Target, an MmcQ/YjbR family DNA-binding protein from Actinomycetota: MATMTDLDELALALPHATKERDGEGRPAYKVHGKLFCLHRSRRPDAVDPATGERLDDVLMFRVADLDVKELLLSDDRGIYFTTPHFNGYPAVLVRIPELAHLDRGELHDLVAEAWLTRAQKRVAKAWLAENAEG

Starting antibody Fv: VH: QVQLVQSGAEVKKPGASVKVSCKASGYNFTKYYMHWVRQAPGQGLEWMGRIYANNGLIKYAPRLQDRVTMTRDTSTSTVYMELSSLRSEDTAVYYCARQASPTMDYWGQGTTVTVSS VL: DVVMTQSPLSLPVTLGQPASISCKSSQSVVESNGESYLNWFQQRPGQSPRRLIYEVDERASGVPDRFSGSGSGTDFTLKISRVEAEDVGVYYCMQNKEFPDTFGQGTRLEIK

A model of the two together, with the target as the first chain:
């Protein structure tokens, strides 16, 4: 059962990962100054279809490519979603309450893959060498 | 491969209407916004609006909203832009452009619309 | 509407030299959390526009690494480290944070 605390710990354990907060306390996680995961502000593309109100609990995770995105979007649990703004963009969205449907290992893989999309090649290669089976 | 192929050039008189088509291929048409952007001779780009190919939801630029209509036909993967009550200042090249990642990534070849008396 | 103002409007450059184009927005096009809505397009003579840079500093696929973007808040810059003949054209910044989407007026890059 993953939480925002788990996300924070897992993201900040990655090399050169940093955290910033906006004025509402929403975290943004960067490597070399580039976002790989964040709590989105209220944006017009992400609304509650019943009320029309902009969502305030949306996380964005970068993914390796559009094939990975489609794989995650096909998940029967309905955890991962996208909006027209993000269609064709290698990222998936998750509502914060849906984190509870991920175990910590699954969240780790999601966060690490997001970080890998932004990390400099040298840093990513070194990390993979130390965190792979050898 | 993503392609956007637009209909041919049009010559119109003031007060008429023009309807430009944009046929998409090489991707899942219903997953993306399609934008329309025009460019008057020697001028910059002007955003006209967008349509979501999935459900037909539209946003029009406020300056044009009374005269522009956008539609799509999912069976032919085609978006249409119709501009009514044409004026000489509507003389421009009209582009369709797919939005992905997170802005317009592929553009049509452009359609020249000339409005003259 | 968010007004996007580019400078210079005309930029003659010697081949192999750097070029720098400024874009200023009438209000912030970056969220305080770092979400970025500033983009750059290139239009070569006689061609449709093509995407160069999105999210301030992300190069689109196929764009050479001599192109780079920077900035925050309301002030943004497109740089070309070494101008090549193929870089001739008009460069537009564009914001998609606030409806409606708006473009700068364009910067014409020419080889002198």

At the site, the heavy chain meets the target's Pro84 to Tyr89 stretch, while acidic light-chain residues face its Lys34, Arg40, Arg43 and Arg118. Binder residues carry H: (heavy) or L: (light), target residues have no prefix, and numbering is sequential along each chain. Every structure and binding effect here is computed, not measured. Each mutant builds on the running best, initially the starting design, and only improvements carry forward.

What follows from changing L:glutamate 35 to arginine, L:tyrosine 37 to glycine and L:tyrosine 54 to isoleucine? The mutant comes out far behind in the prediction, with no reliable pose. L:Glu35 formed a salt bridge with Arg40, L:Tyr37 hydrogen-bonded to Arg43, and framework residue L:Tyr54 grazed Tyr89. Reversing a charge and removing a ring beside arginines could both hurt.

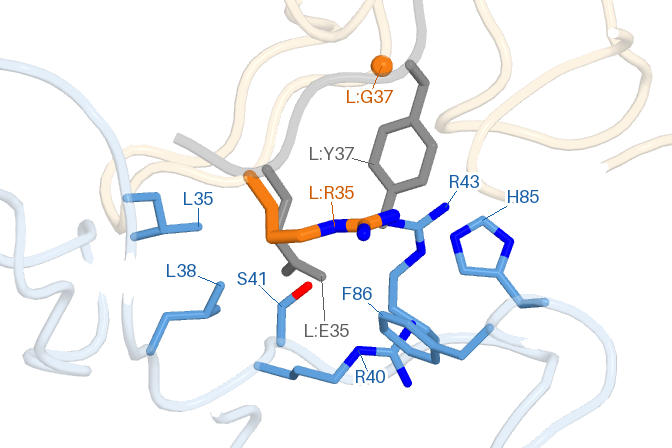
L:Glu35 to arginine and L:Tyr37 to glycine near Arg40 and Arg43, with old side chains gray, new ones orange and target residues blue. Only one of the repeated predictions is pictured each time, with dashes for its possible hydrogen bonds; the text counts only contacts that most of the models share.

What about H:lysine 31 to glutamine with H:tyrosine 52 to asparagine? This pair is predicted to diminish binding greatly. The new pose is uncertain, but glutamine cannot keep lysine's salt bridge to Glu70, and asparagine offers less surface than the ring that lay against Pro84.

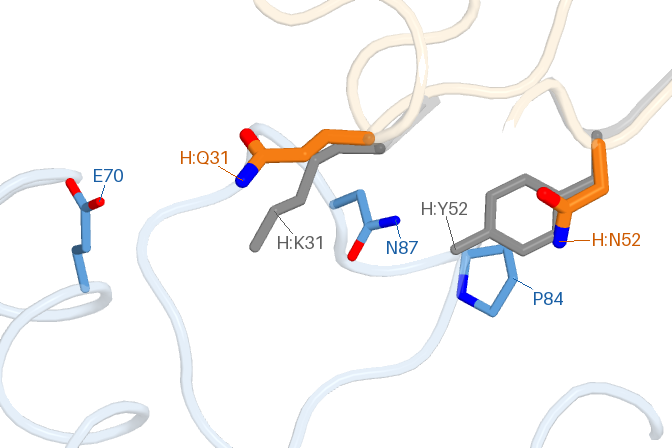
H:Lys31 to glutamine and H:Tyr52 to asparagine, with Glu70, Pro84 and Asn87.

How does H:glutamine 99 to tyrosine fare? It underperforms badly in silico and cannot be placed confidently. This CDR-H3 glutamine only brushed Pro84, His85 and Asn87, so perhaps the trouble is fitting a rigid ring here.

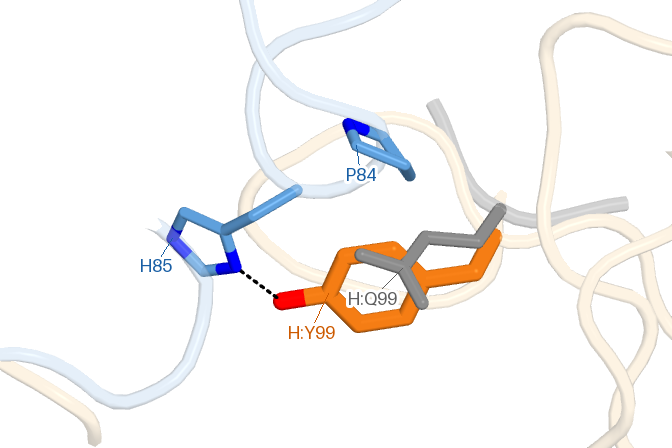
H:Gln99 to tyrosine beside Pro84 and His85.

What does H:serine 101 to glycine do in the same loop? It is predicted to boost binding and becomes the running best. Serine's packing on Tyr89 gives way to a hydrogen bond between the glycine and Asn87 backbones, although H:Tyr32 loses touch with Gly88. Having no side chain may let the loop approach more closely.

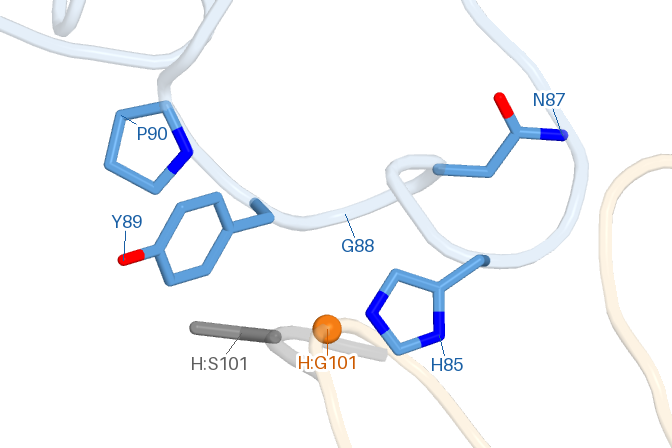
H:Ser101 to glycine, with Asn87, Gly88 and Tyr89.

Where does H:glutamine 99 to lysine land? It comes out behind in the prediction. Lysine hydrogen-bonds to the side chain and backbone of His85, which glutamine only skimmed, while L:Asn33 loses its packing on Leu38. The new bonds may not repay the cost of partly burying a charge in this setting.

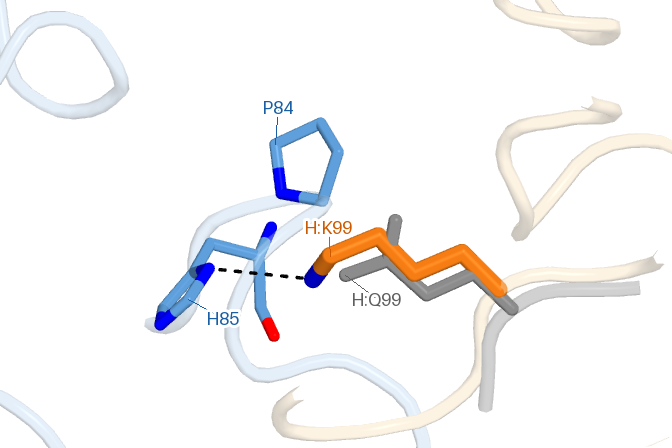
H:Gln99 to lysine near Pro84 and His85.

What comes of H:lysine 31 to phenylalanine plus H:proline 102 to tyrosine? The mutant is expected to be a stronger binder, and both substitutions stay. H:Phe31 gives up the Glu70 salt bridge but keeps its backbone bond to Asn87 and packs there. Where proline met only Tyr89, H:Tyr102 also reaches His85 and Phe86, an aromatic cluster that plausibly suits another ring. H:Gly101 switches its backbone bond to His85, and H:Tyr32 and H:Ala100 settle against Gly88. Neither substitution can take sole credit.

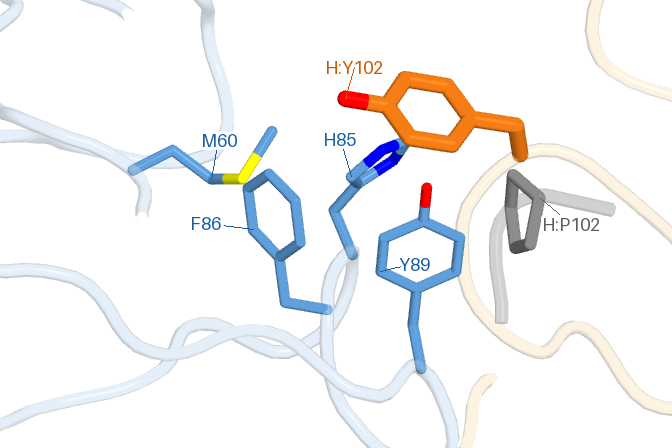
H:Pro102 to tyrosine among Met60, His85, Phe86 and Tyr89.

How do H:methionine 34 to valine, H:glycine 101 to asparagine and L:alanine 60 to aspartate perform together? Predicted binding drops sharply. H:Asn101 rests on Tyr89 instead of bonding to the His85 backbone. The other positions make no lasting target contact before or after, making the glycine's loss the likeliest cause.

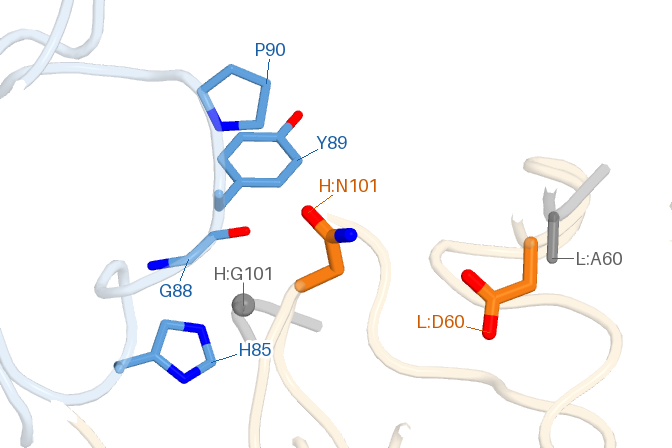
H:Gly101 to asparagine and L:Ala60 to aspartate, with His85 and Tyr89.

What happens with H:tyrosine 52 to isoleucine and L:tyrosine 37 to tryptophan? A much weaker binder is expected. Isoleucine scarcely reaches Pro84, where tyrosine packed. Tryptophan lies against Arg43 and His85 but lacks the old hydrogen bonds to Arg40 and Arg43, and its CDR-L1 neighbours lose bonds to Asp22 and His39. The larger ring may be displacing that loop.

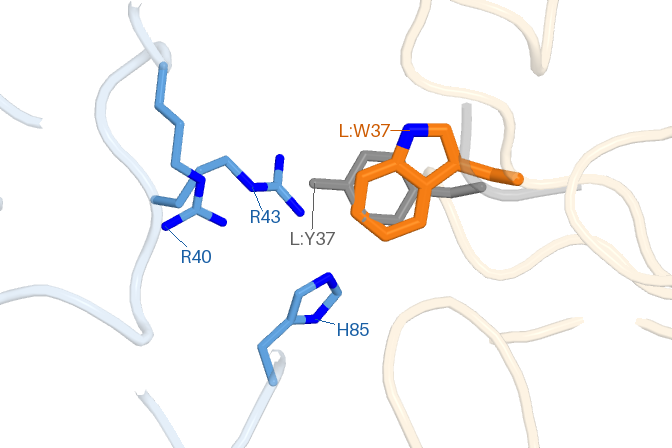
L:Tyr37 to tryptophan beside Arg40, Arg43 and His85.

What is the effect of returning H:glycine 101 to serine and H:tyrosine 102 to proline? The mutant falls far behind in the prediction and has no dependable pose. It removes the residues that bonded to His85 and engaged the aromatic cluster. Only H:Phe31 now differs from the start, so it seems unable to sustain the gains alone.

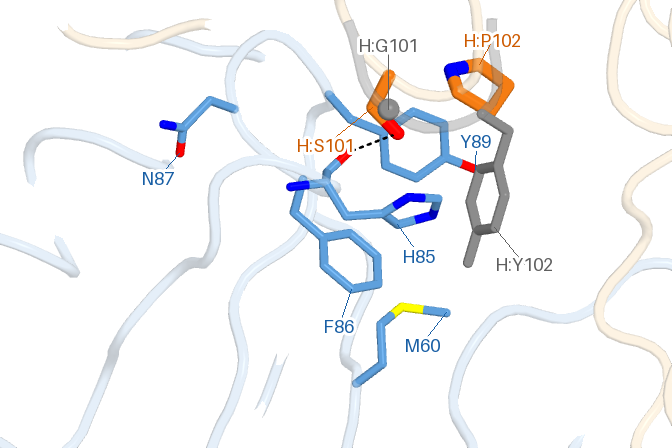
H:Gly101 to serine and H:Tyr102 to proline, with His85, Phe86 and Tyr89.

And H:glycine 101 to histidine with L:glutamate 35 to glutamine? These underperform severely in silico, leaving the new contacts unresolved. Histidine may crowd the backbone's approach to His85, while neutral glutamine cannot preserve the Arg40 salt bridge.

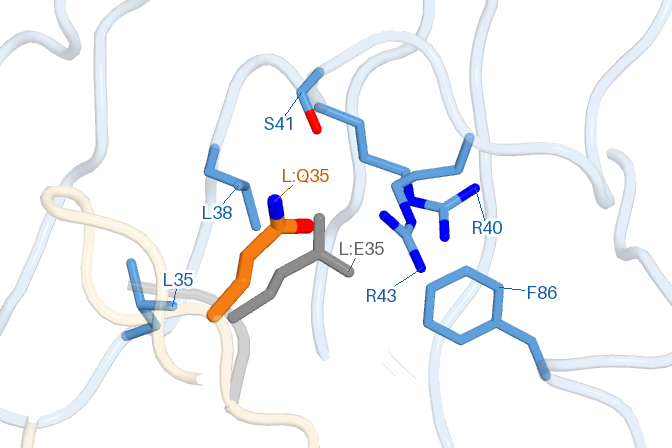
L:Glu35 to glutamine near Leu38, Arg40 and Ser41.

What results from H:glycine 101 to arginine, L:glutamate 35 to aspartate and L:tyrosine 37 to phenylalanine? Binding is predicted to diminish steeply, and no trustworthy pose emerges. Arginine adds bulk near His85, aspartate shortens the reach toward Arg40, and phenylalanine lacks the hydroxyl for bonding to Arg40 and Arg43. Any of these could contribute.

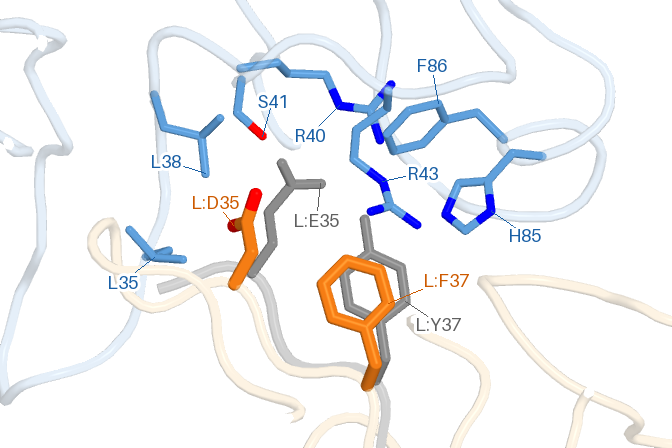
L:Glu35 to aspartate and L:Tyr37 to phenylalanine, overlaid on the earlier pose beside Arg40 and Arg43.

How does H:glycine 56 to arginine compare with the running best? It is expected to be a weaker binder. Neither residue holds a target contact from this CDR-H2 position, so direct contacts do not explain the result. Elsewhere, H:Ala100 leaves Gly88 and the H:Gly101 bond returns to Asn87, hinting at an indirect shift.

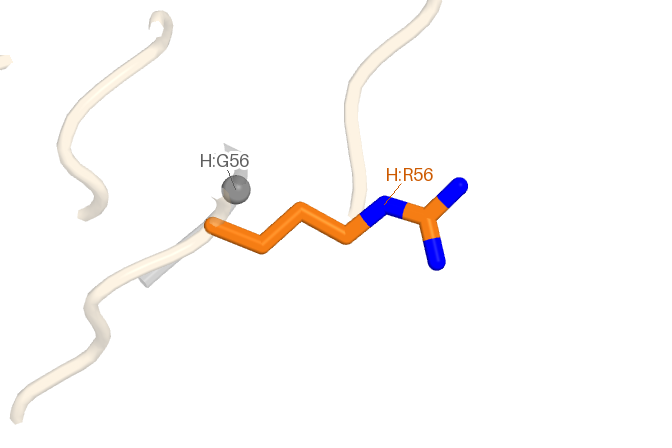
H:Gly56 to arginine, with no target residue near enough to draw.

What does H:tyrosine 32 to lysine bring? It trails by a wide margin in the prediction, without a well-defined pose. The CDR-H1 tyrosine lay against Asn87 and Gly88, and a flexible, charged chain probably replaces that flat surface poorly.

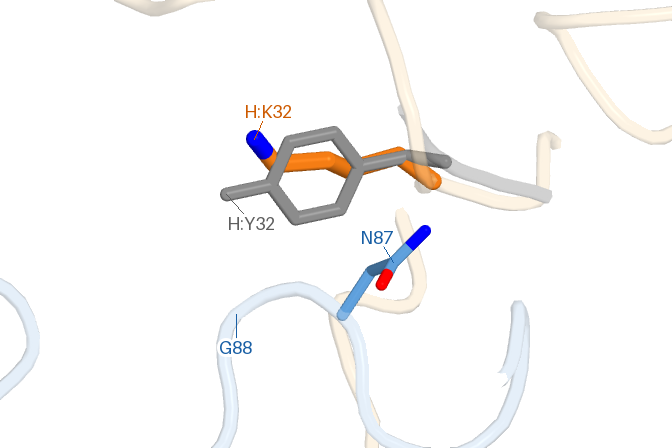
H:Tyr32 to lysine, superimposed on the earlier pose near Asn87 and Gly88.

What about combining H:methionine 34 to valine, H:glutamine 99 to lysine and L:asparagine 33 to serine? This mutant outperforms the running best in silico and replaces it. H:Lys99 turns a glancing contact with His85 into a hydrogen bond, L:Ser33 trades a bond to the His39 backbone for packing on Arg40, and H:Val34, like methionine, makes no steady contact. Since the lysine underperformed alone, either its companions or the intervening changes at H:31 and H:102 may make the difference.

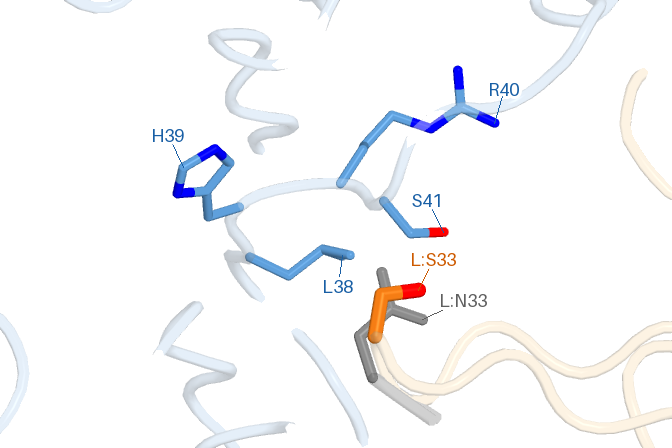
L:Asn33 to serine alongside Leu38, His39, Arg40 and Ser41.

Where does H:glycine 101 to alanine leave the design? It comes out behind in the prediction. Alanine packs on Tyr89 and bonds to the backbone of Asn87 rather than His85, while H:Ala100 loses Gly88. Despite added light-chain packing, even a methyl group appears to push CDR-H3 out of its preferred fit.

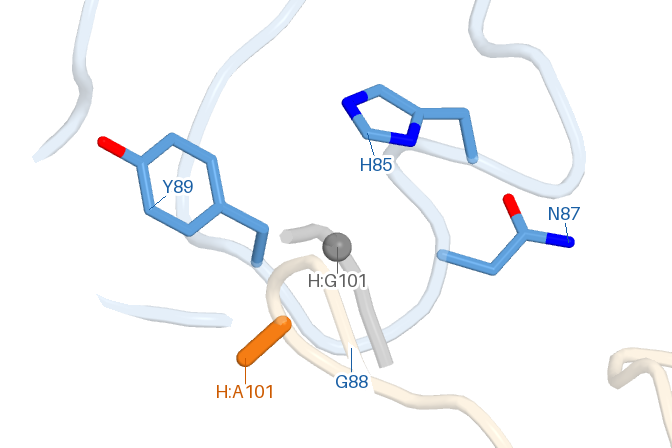
H:Gly101 to alanine, with His85, Asn87, Gly88 and Tyr89.

How do H:tyrosine 102 to serine and L:tyrosine 37 to asparagine fare? They are predicted to weaken binding drastically, and the pose becomes uncertain. Small polar side chains probably cannot replace one ring against His85, Phe86 and Tyr89 and another against Arg43.

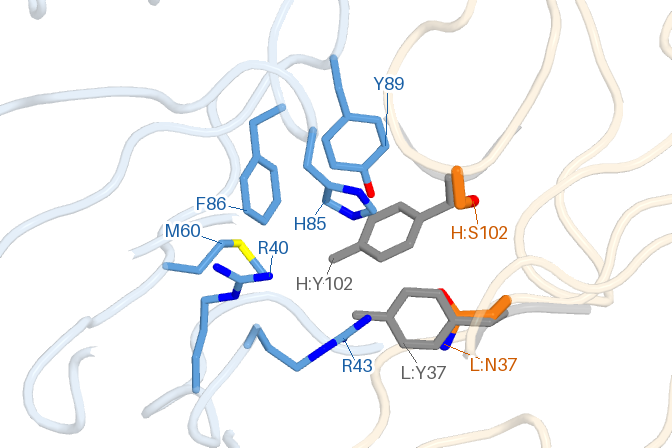
H:Tyr102 to serine and L:Tyr37 to asparagine, with Arg43, His85, Phe86 and Tyr89.

What follows from H:glycine 101 to glutamine? It underperforms heavily in silico. Glutamine loses the backbone bonding to His85 and merely grazes Asn87, Gly88 and Tyr89, while H:Tyr32 and H:Ala100 come away from Gly88. This isolated substitution supports the inference that side chains here obstruct a close fit.

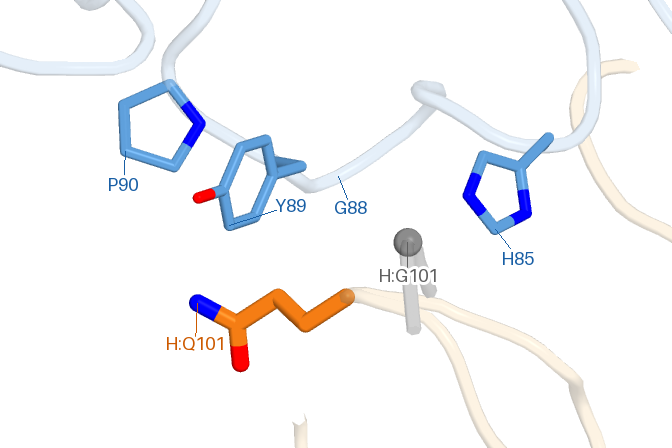
H:Gly101 to glutamine near His85, Gly88 and Tyr89.

The overall best, far ahead of the start in the prediction and with a confidently modelled interface, carries H:Phe31, H:Val34, H:Lys99, H:Gly101, H:Tyr102 and L:Ser33: VH: QVQLVQSGAEVKKPGASVKVSCKASGYNFTFYYVHWVRQAPGQGLEWMGRIYANNGLIKYAPRLQDRVTMTRDTSTSTVYMELSSLRSEDTAVYYCARKAGYTMDYWGQGTTVTVSS VL: DVVMTQSPLSLPVTLGQPASISCKSSQSVVESSGESYLNWFQQRPGQSPRRLIYEVDERASGVPDRFSGSGSGTDFTLKISRVEAEDVGVYYCMQNKEFPDTFGQGTRLEIK

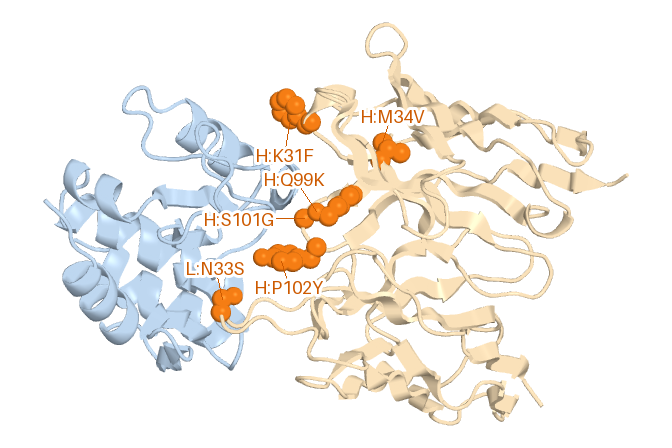
The whole final complex, with the target pale blue, the binder pale orange and side chains differing from the start as orange spheres.

Against this target, the predictions favor a close CDR-H3 backbone surrounded by aromatic packing. Glycine at H:101, bonded to His85, has the clearest support. Tyrosines suit H:102 against His85, Phe86 and Tyr89, H:32 against Asn87 and Gly88, and H:52, with the untested H:33, against Pro84. H:Phe31, H:Val34, H:Lys99 and L:Ser33 are favored only in combinations.

On the light chain, the favored designs meet basic residues with acids and a hydroxyl-bearing ring: L:Glu35 at Arg40 and L:Tyr37 at Arg43, though neither is varied alone. The untested L:Glu31, L:Asp57 and L:Glu58 supply further salt bridges. The predictions argue against any side chain at H:101, tyrosine at H:99, lysine at H:32, arginine at H:56, and combinations that replace the interface tyrosines or L:Glu35.